The target was a nucleotidyltransferase family protein from Mycobacteriales.

Target sequence: SVRAGLAEADRMRADYAVLHVIDTPDVGPAVVARVLGRAVSSGSGLARAYFGDRPGHPVVIARRHWPALLKRLSGDRGAGDYLRDRPDVENVECGDLAGGQDIDEP

Starting minibinder: MTVRLAEINDPDTATFVDEDGNERVVKREDGLYVFPPDPDGPPAFIAYYDDPDSDEPIPVAVINV

The two are predicted to dock like this:
Amino acid sequence: SVRAGLAEADRMRADYAVLHVIDTPDVGPAVVARVLGRAVSSGSGLARAYFGDRPGHPVVIARRHWPALLKRLSGDRGAGDYLRDRPDVENVECGDLAGGQDIDEP
Amino acid sequence: MTVRLAEINDPDTATFVDEDGNERVVKREDGLYVFPPDPDGPPAFIAYYDDPDSDEPIPVAVINV
């Protein structure tokens, strides 16, 4: 869960958390590095990958946001709700790195 | 498992040291030094981001969601 992952991130003394979805094998290290670089260079420390018009993963969240994020988590709600409410999130286009097309093309 | 970054050897590799003092060299890929996670371990693992504007790599936790 995101809560358990953030507890581990704190134990590791990480400055950023990268939320990654296991079942997206075409989202590799290059996508992570691009989104992470944008978060690091931003004033907000928040970035998420976009594939065209569709927001996706990875999502990068600087350590300073973790307490507020943890308070917003409830039940099956995730980090997306936290990011959606903020105007300062870097939206990072990654379609060129991850193949860009749905596997289920018509 | 607890590891720490000991050294950036050149742009291509970094050395990590575990609590027992054992060294392990990992390769940089796409600006990241990733210490391979334990498949039976916690849902997060450590990586270091090689920020060109910083003298030291940035510790990053990768969390599988």

All structures and outcomes described here were computed, and none was confirmed by experiment.

## Variant 1: F45R/V60Y

In the starting binder, which served as the first reference, F45 grazed target M12, while V60, in the last strand, lay against target Y16, V18 and L36. Basically, F45R/V60Y pushed predicted binding downward, and it was dropped. R45 made no lasting contact, and Y60 kept the valine's partners. Binder I46 gained a contact with target A14, and binder P59 a backbone hydrogen bond with target Y16. Tyrosine may have been too bulky, but the contacts did not explain the decline.

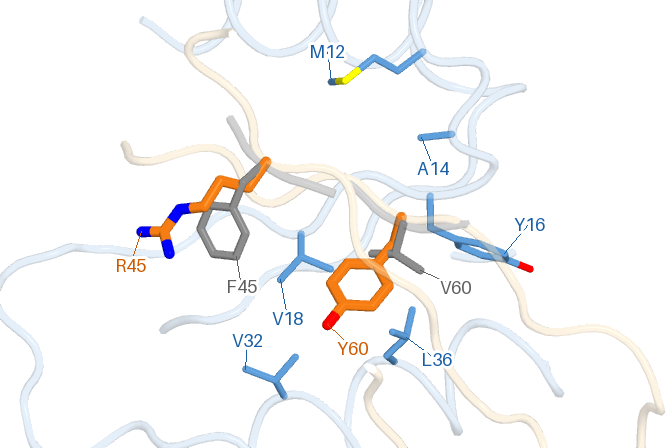
V60Y and F45R near target M12, Y16, V18 and L36, with old side chains gray, new ones orange and target residues blue. Throughout, dashed lines are the polar contacts of just the one model drawn; the text follows the consensus of the predictions, so the two can differ.

## Variant 2: Y49W/V65Q

Binder Y49 rested on L36, G37 and V40 of a target helix. The terminal V65 touched target L19, V21 and H57 and shared a backbone hydrogen bond with H20. Introducing Y49W/V65Q was predicted to leave binding roughly intact, so the reference stood. W49 traded target V40 for A33, and binder L32 lost target P29. Q65 kept the backbone bond, touched target V2 and hydrogen-bonded to H57. Gains and losses may have cancelled.

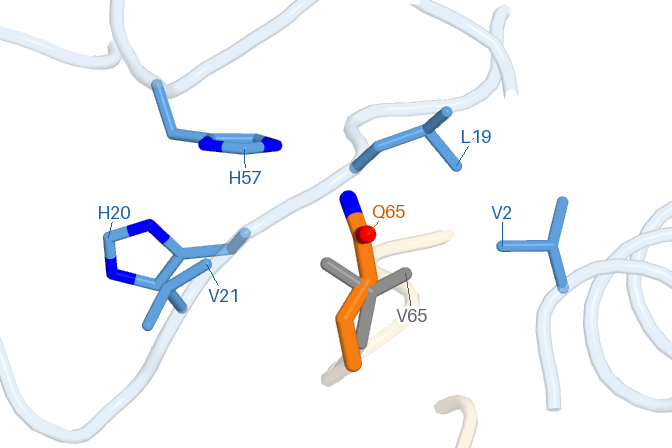
V65Q among target V2, L19, H20, V21 and H57.

## Variant 3: E29K/N64H

The binder's loop residue E29 touched target P29, and its strand residue N64 touched target I22. E29K/N64H left modelled binding essentially unchanged and was not kept. Both new residues retained the old partners. Neither partner was charged, which may explain why even a charge reversal was tolerated.

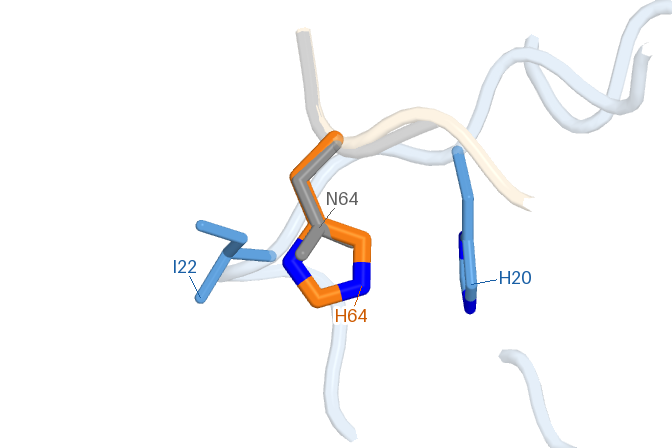
N64H beside target H20 and I22.

## Variant 4: L32W/P43I

Binder L32 reached from a strand to the target's helical P29, V32 and A33, while binder P43, in a loop, met target A4. With L32W/P43I, the design ended up binding far worse in the prediction and was discarded. It could not be placed reliably on the target, so its contacts were unknown. Tryptophan may have crowded the helix, or losing proline may have loosened the loop.

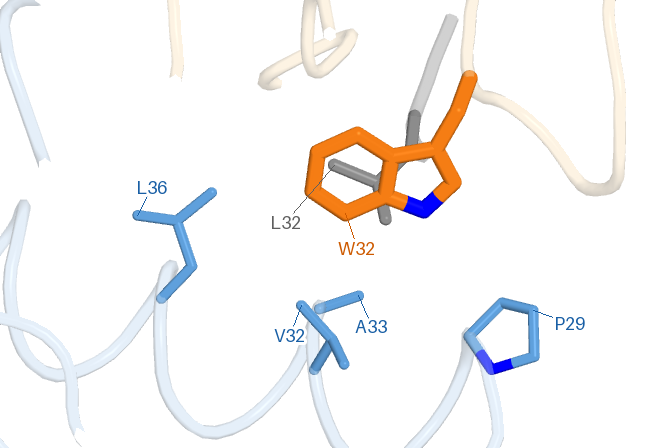
L32W with target P29, V32, A33 and L36.

## Variant 5: P42D/N64V

Binder P42, in a loop, lay against target E8, and binder N64 against target I22. Relative to the reference, P42D/N64V gave a roughly equivalent predicted binder and was not adopted. V64 still touched I22, while D42 brought a negative charge near that of E8. Any repulsion was apparently mild or offset by the other swap.

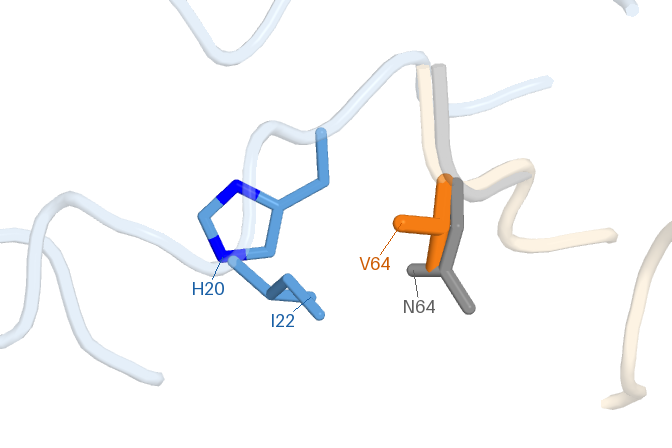
N64V beside target H20 and I22.

## Variant 6: I46P/A61L

Binder I46 touched target M12. Binder A61 touched target A9, and its backbone paired with Y16 and V18 of a target strand. Basically, I46P/A61L moved predicted binding upward, and this variant became the reference.

P46 still met M12, while L61 kept the alanine's interactions and also reached target E8 and M12. Elsewhere, binder I58 gained target D15, binder V62 gained target V18, and binder D38 approached the like-charged target E8. Leucine probably filled space beside the helix that alanine had left empty, although neither swap was tested alone.

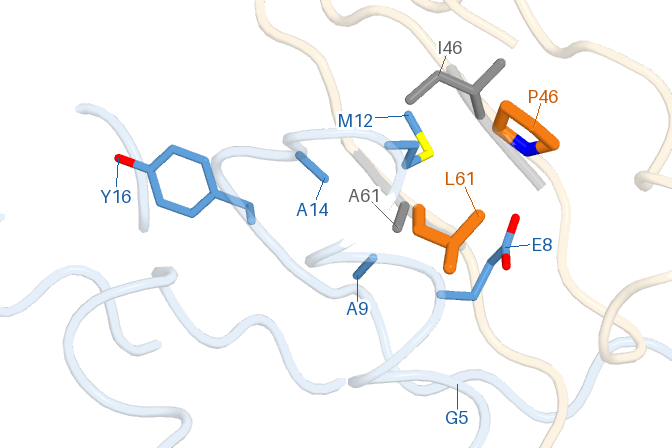
A61L and I46P near target E8, A9, M12 and Y16.

## Variant 7: Y49I/V60E

Binder Y49 covered target L36, G37 and V40, and binder V60 met target Y16 and L36. Introducing Y49I/V60E was predicted to lower binding sharply, and the reference stood. No dependable arrangement of the complex emerged. Burying glutamate in a nonpolar patch was a likely cost, since a charge must shed its water there, but losing the aromatic ring could also have mattered.

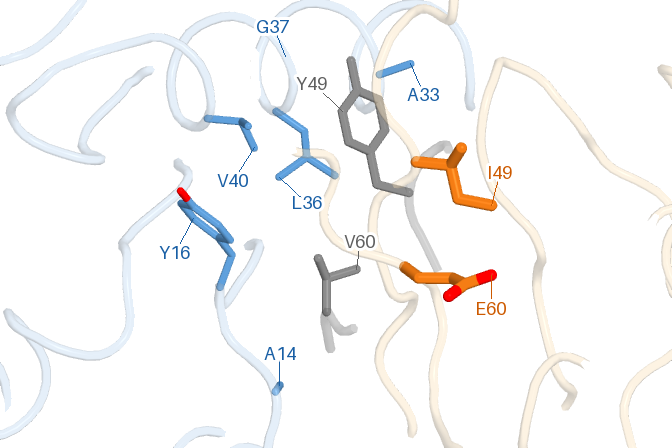
Y49I and V60E laid onto the reference's pose, with target Y16, A33, L36, G37 and V40.

## Variant 8: E56D/V65A

The binder's loop residue E56 had no stable partner, whereas V65 now touched target V2, L19, H20 and H57. E56D/V65A left computed binding about the same and was not kept. D56 likewise found no partner, and A65 retained only the backbone bond to H20. The valine's packing therefore seemed to contribute little.

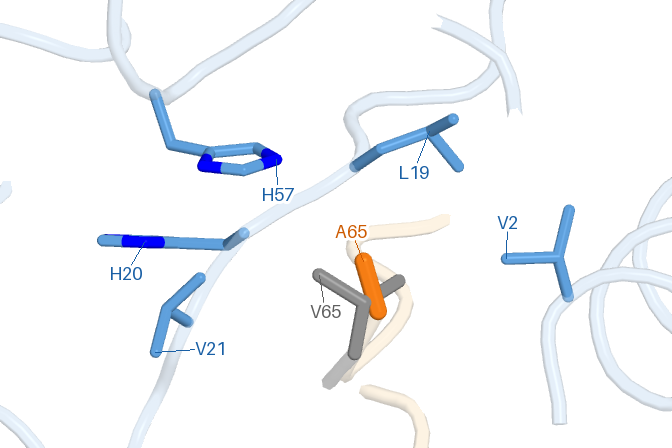
V65A among target V2, L19, H20 and H57.

## Variant 9: L61E/I63V

Binder L61 lay against target E8, A9 and M12, and binder I63 against target G5, L6 and L19. Their backbones bonded to target Y16, V18 and H20. As for L61E/I63V, the design ended up with far worse predicted binding and was set aside. Its position on the target was uncertain. Glutamate may have been repelled by E8 or costly to bury, and the shorter valine may have left a gap.

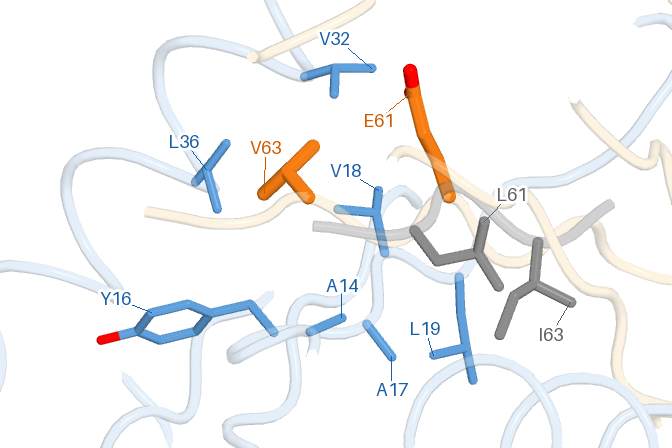
L61E and I63V with target Y16, A17, V18 and L19.

## Variant 10: D51I/V62Y

The binder's loop residue D51 only brushed target V40, while binder V62 rested on target V18 and H20. Relative to the reference, D51I/V62Y made a poorer predicted binder and was dropped. I51 remained at the fringe of V40, and Y62 kept V18 but exchanged H20 for target V32. The large ring may have fitted less well over the paired strands.

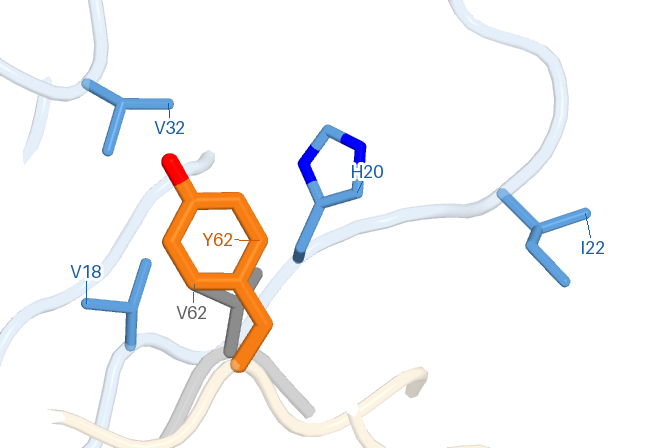
V62Y near target V18, H20, I22 and V32.

## Variant 11: D30R/L32G

The binder's loop residue D30 touched target P29 and A30, and binder L32 covered target P29, V32 and A33. Basically, D30R/L32G drove predicted binding steeply downward, so the reference remained. The model offered no trustworthy contacts. Glycine removed a nonpolar side chain and may have destabilized its strand, while arginine may have suited the start of the target helix poorly.

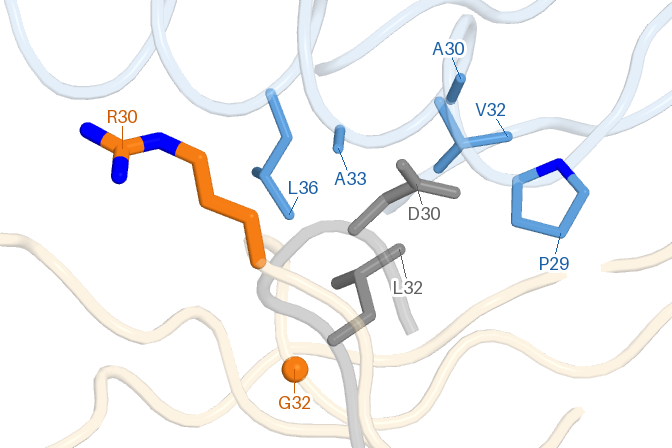
D30R and L32G with target P29, A30, V32 and A33.

## Variant 12: L32I/I58A

Binder L32 again began on target P29, V32 and A33, while I58, in the last strand, spanned target D15, Y16 and V40. Introducing L32I/I58A lowered expected binding greatly, and the pair was rejected. No convincing placement was found. Alanine probably gave up useful packing, and isoleucine, which branches nearer the backbone than leucine, may have fitted the helix poorly.

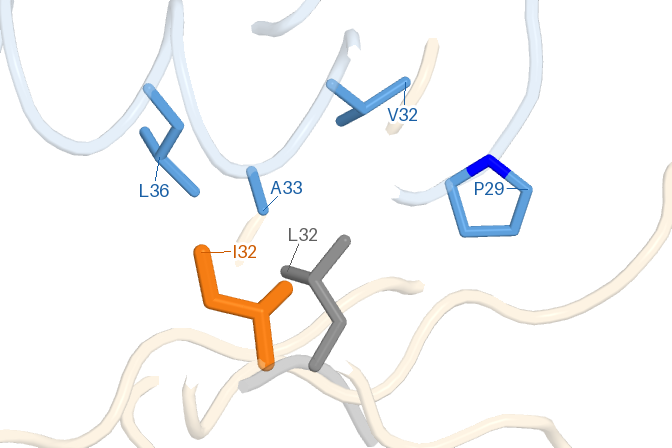
L32I with target P29, V32, A33 and L36.

## Variant 13: V3A/Y49F

The binder's loop residue V3 made no lasting contact, and Y49 lay on target L36, G37 and V40. V3A/Y49F strengthened predicted binding and became the reference.

A3 also lacked a partner, while F49 kept the tyrosine's contacts and added target A33. Binder M1 settled against target M12 and A14 and formed a backbone bond with M12, which binder L61 no longer touched. A ring without a hydroxyl may have better suited the nonpolar helix face, but V3A may equally have helped by repositioning the amino terminus.

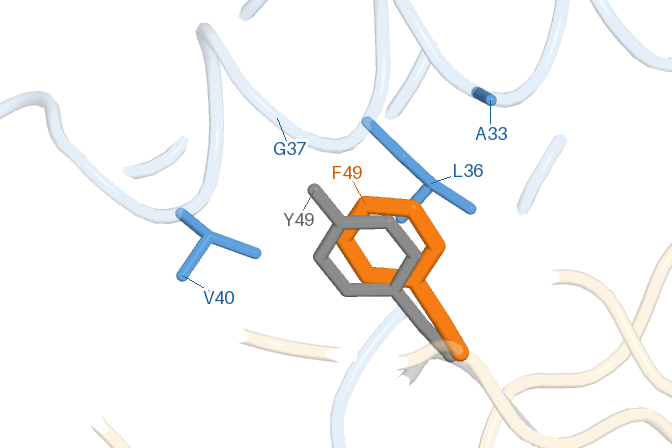
Y49F against target A33, L36, G37 and V40.

## Variant 14: D30S/F49W

Binder D30 touched target P29 and A30 and hydrogen-bonded to the A30 backbone. Binder F49 covered target A33, L36, G37 and V40. With D30S/F49W, the design ended up binding worse in the model and was not kept. S30 retained only P29, and W49 missed V40, as in variant 2. Tryptophan may have matched tyrosine yet fallen short of phenylalanine, or the lost A30 interactions may have been responsible.

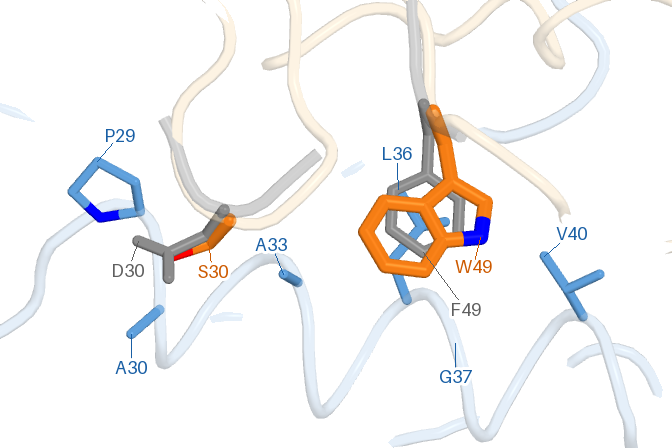
F49W and D30S near target P29, A30, A33, L36, G37 and V40.

## Variant 15: V60F/V65R

Binder V60 sat against target Y16, V18 and L36, and binder V65 against target V2, L19, H20 and H57. Relative to the reference, V60F/V65R made a far poorer predicted binder and was discarded. F60 kept the same partners, but R65 held only H57 and the H20 backbone bond. Binder M1 and D30 lost their hydrogen bonds to the target, and binder D38 moved away from target E8. These scattered changes suggested that one or both larger side chains had shifted the binder.

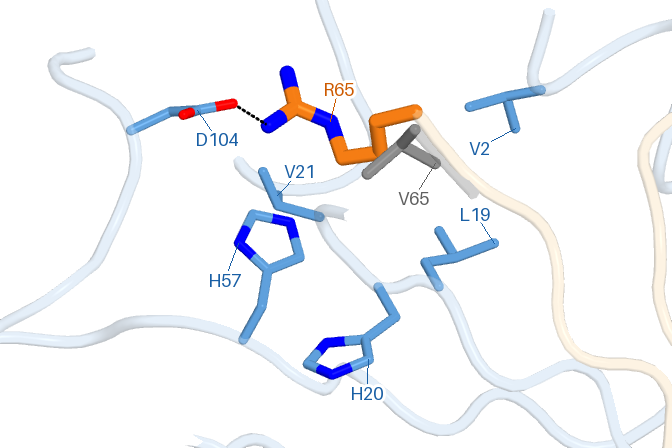
V65R among target V2, L19, H20, H57 and D104.

## Variant 16: D51N/V65T

Binder D51 skimmed target V40, and binder V65 touched target V2, L19, H20 and H57. Basically, D51N/V65T pushed predicted binding upward, and both swaps were kept.

N51 had no stable contact. T65 retained V2, L19 and the H20 backbone bond, and added another hydrogen bond to that backbone. Binder D30 lost target P29 and its bond to A30. Threonine, shaped like valine but bearing a hydroxyl, plausibly combined packing with polar bonding, although removing the charge of D51 could also have helped.

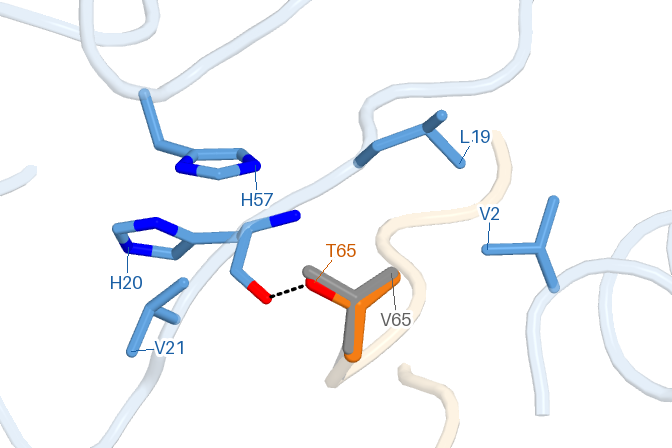
V65T among target V2, L19, H20, V21 and H57.

## What the target wanted

Variant 16 was the best design overall. It carried V3A/I46P/Y49F/D51N/A61L/V65T and was predicted to bind far better than the starting minibinder.

Final sequence: MTARLAEINDPDTATFVDEDGNERVVKREDGLYVFPPDPDGPPAFPAYFDNPDSDEPIPVLVINT

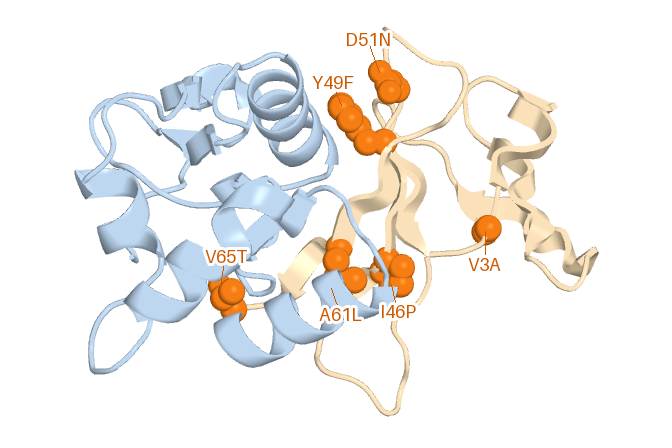
The whole final complex, with the target pale blue, the binder pale orange and side chains that differ from the start as orange spheres.

The predictions favored a binder whose last strand paired with the target's backbone from D15 to H20, through binder positions 59, 61, 63 and 65. Along that strand they favored nonpolar side chains of particular sizes: isoleucine at 58 and 63, compact valine at 60 and 62, and leucine at 61. Against the target helix spanning P29 to V40, they favored leucine at binder position 32 and phenylalanine at 49. Position 65 tolerated several residues, with threonine in the best design, while 29, 42 and 64 appeared permissive.

The predictions argued against glutamate at binder positions 60 or 61, aromatic rings at 60 or 62, replacing L32, shortening I58 or I63, and arginine at 30 or 65. Because every swap came with a partner, each of these preferences remained an inference from paired changes.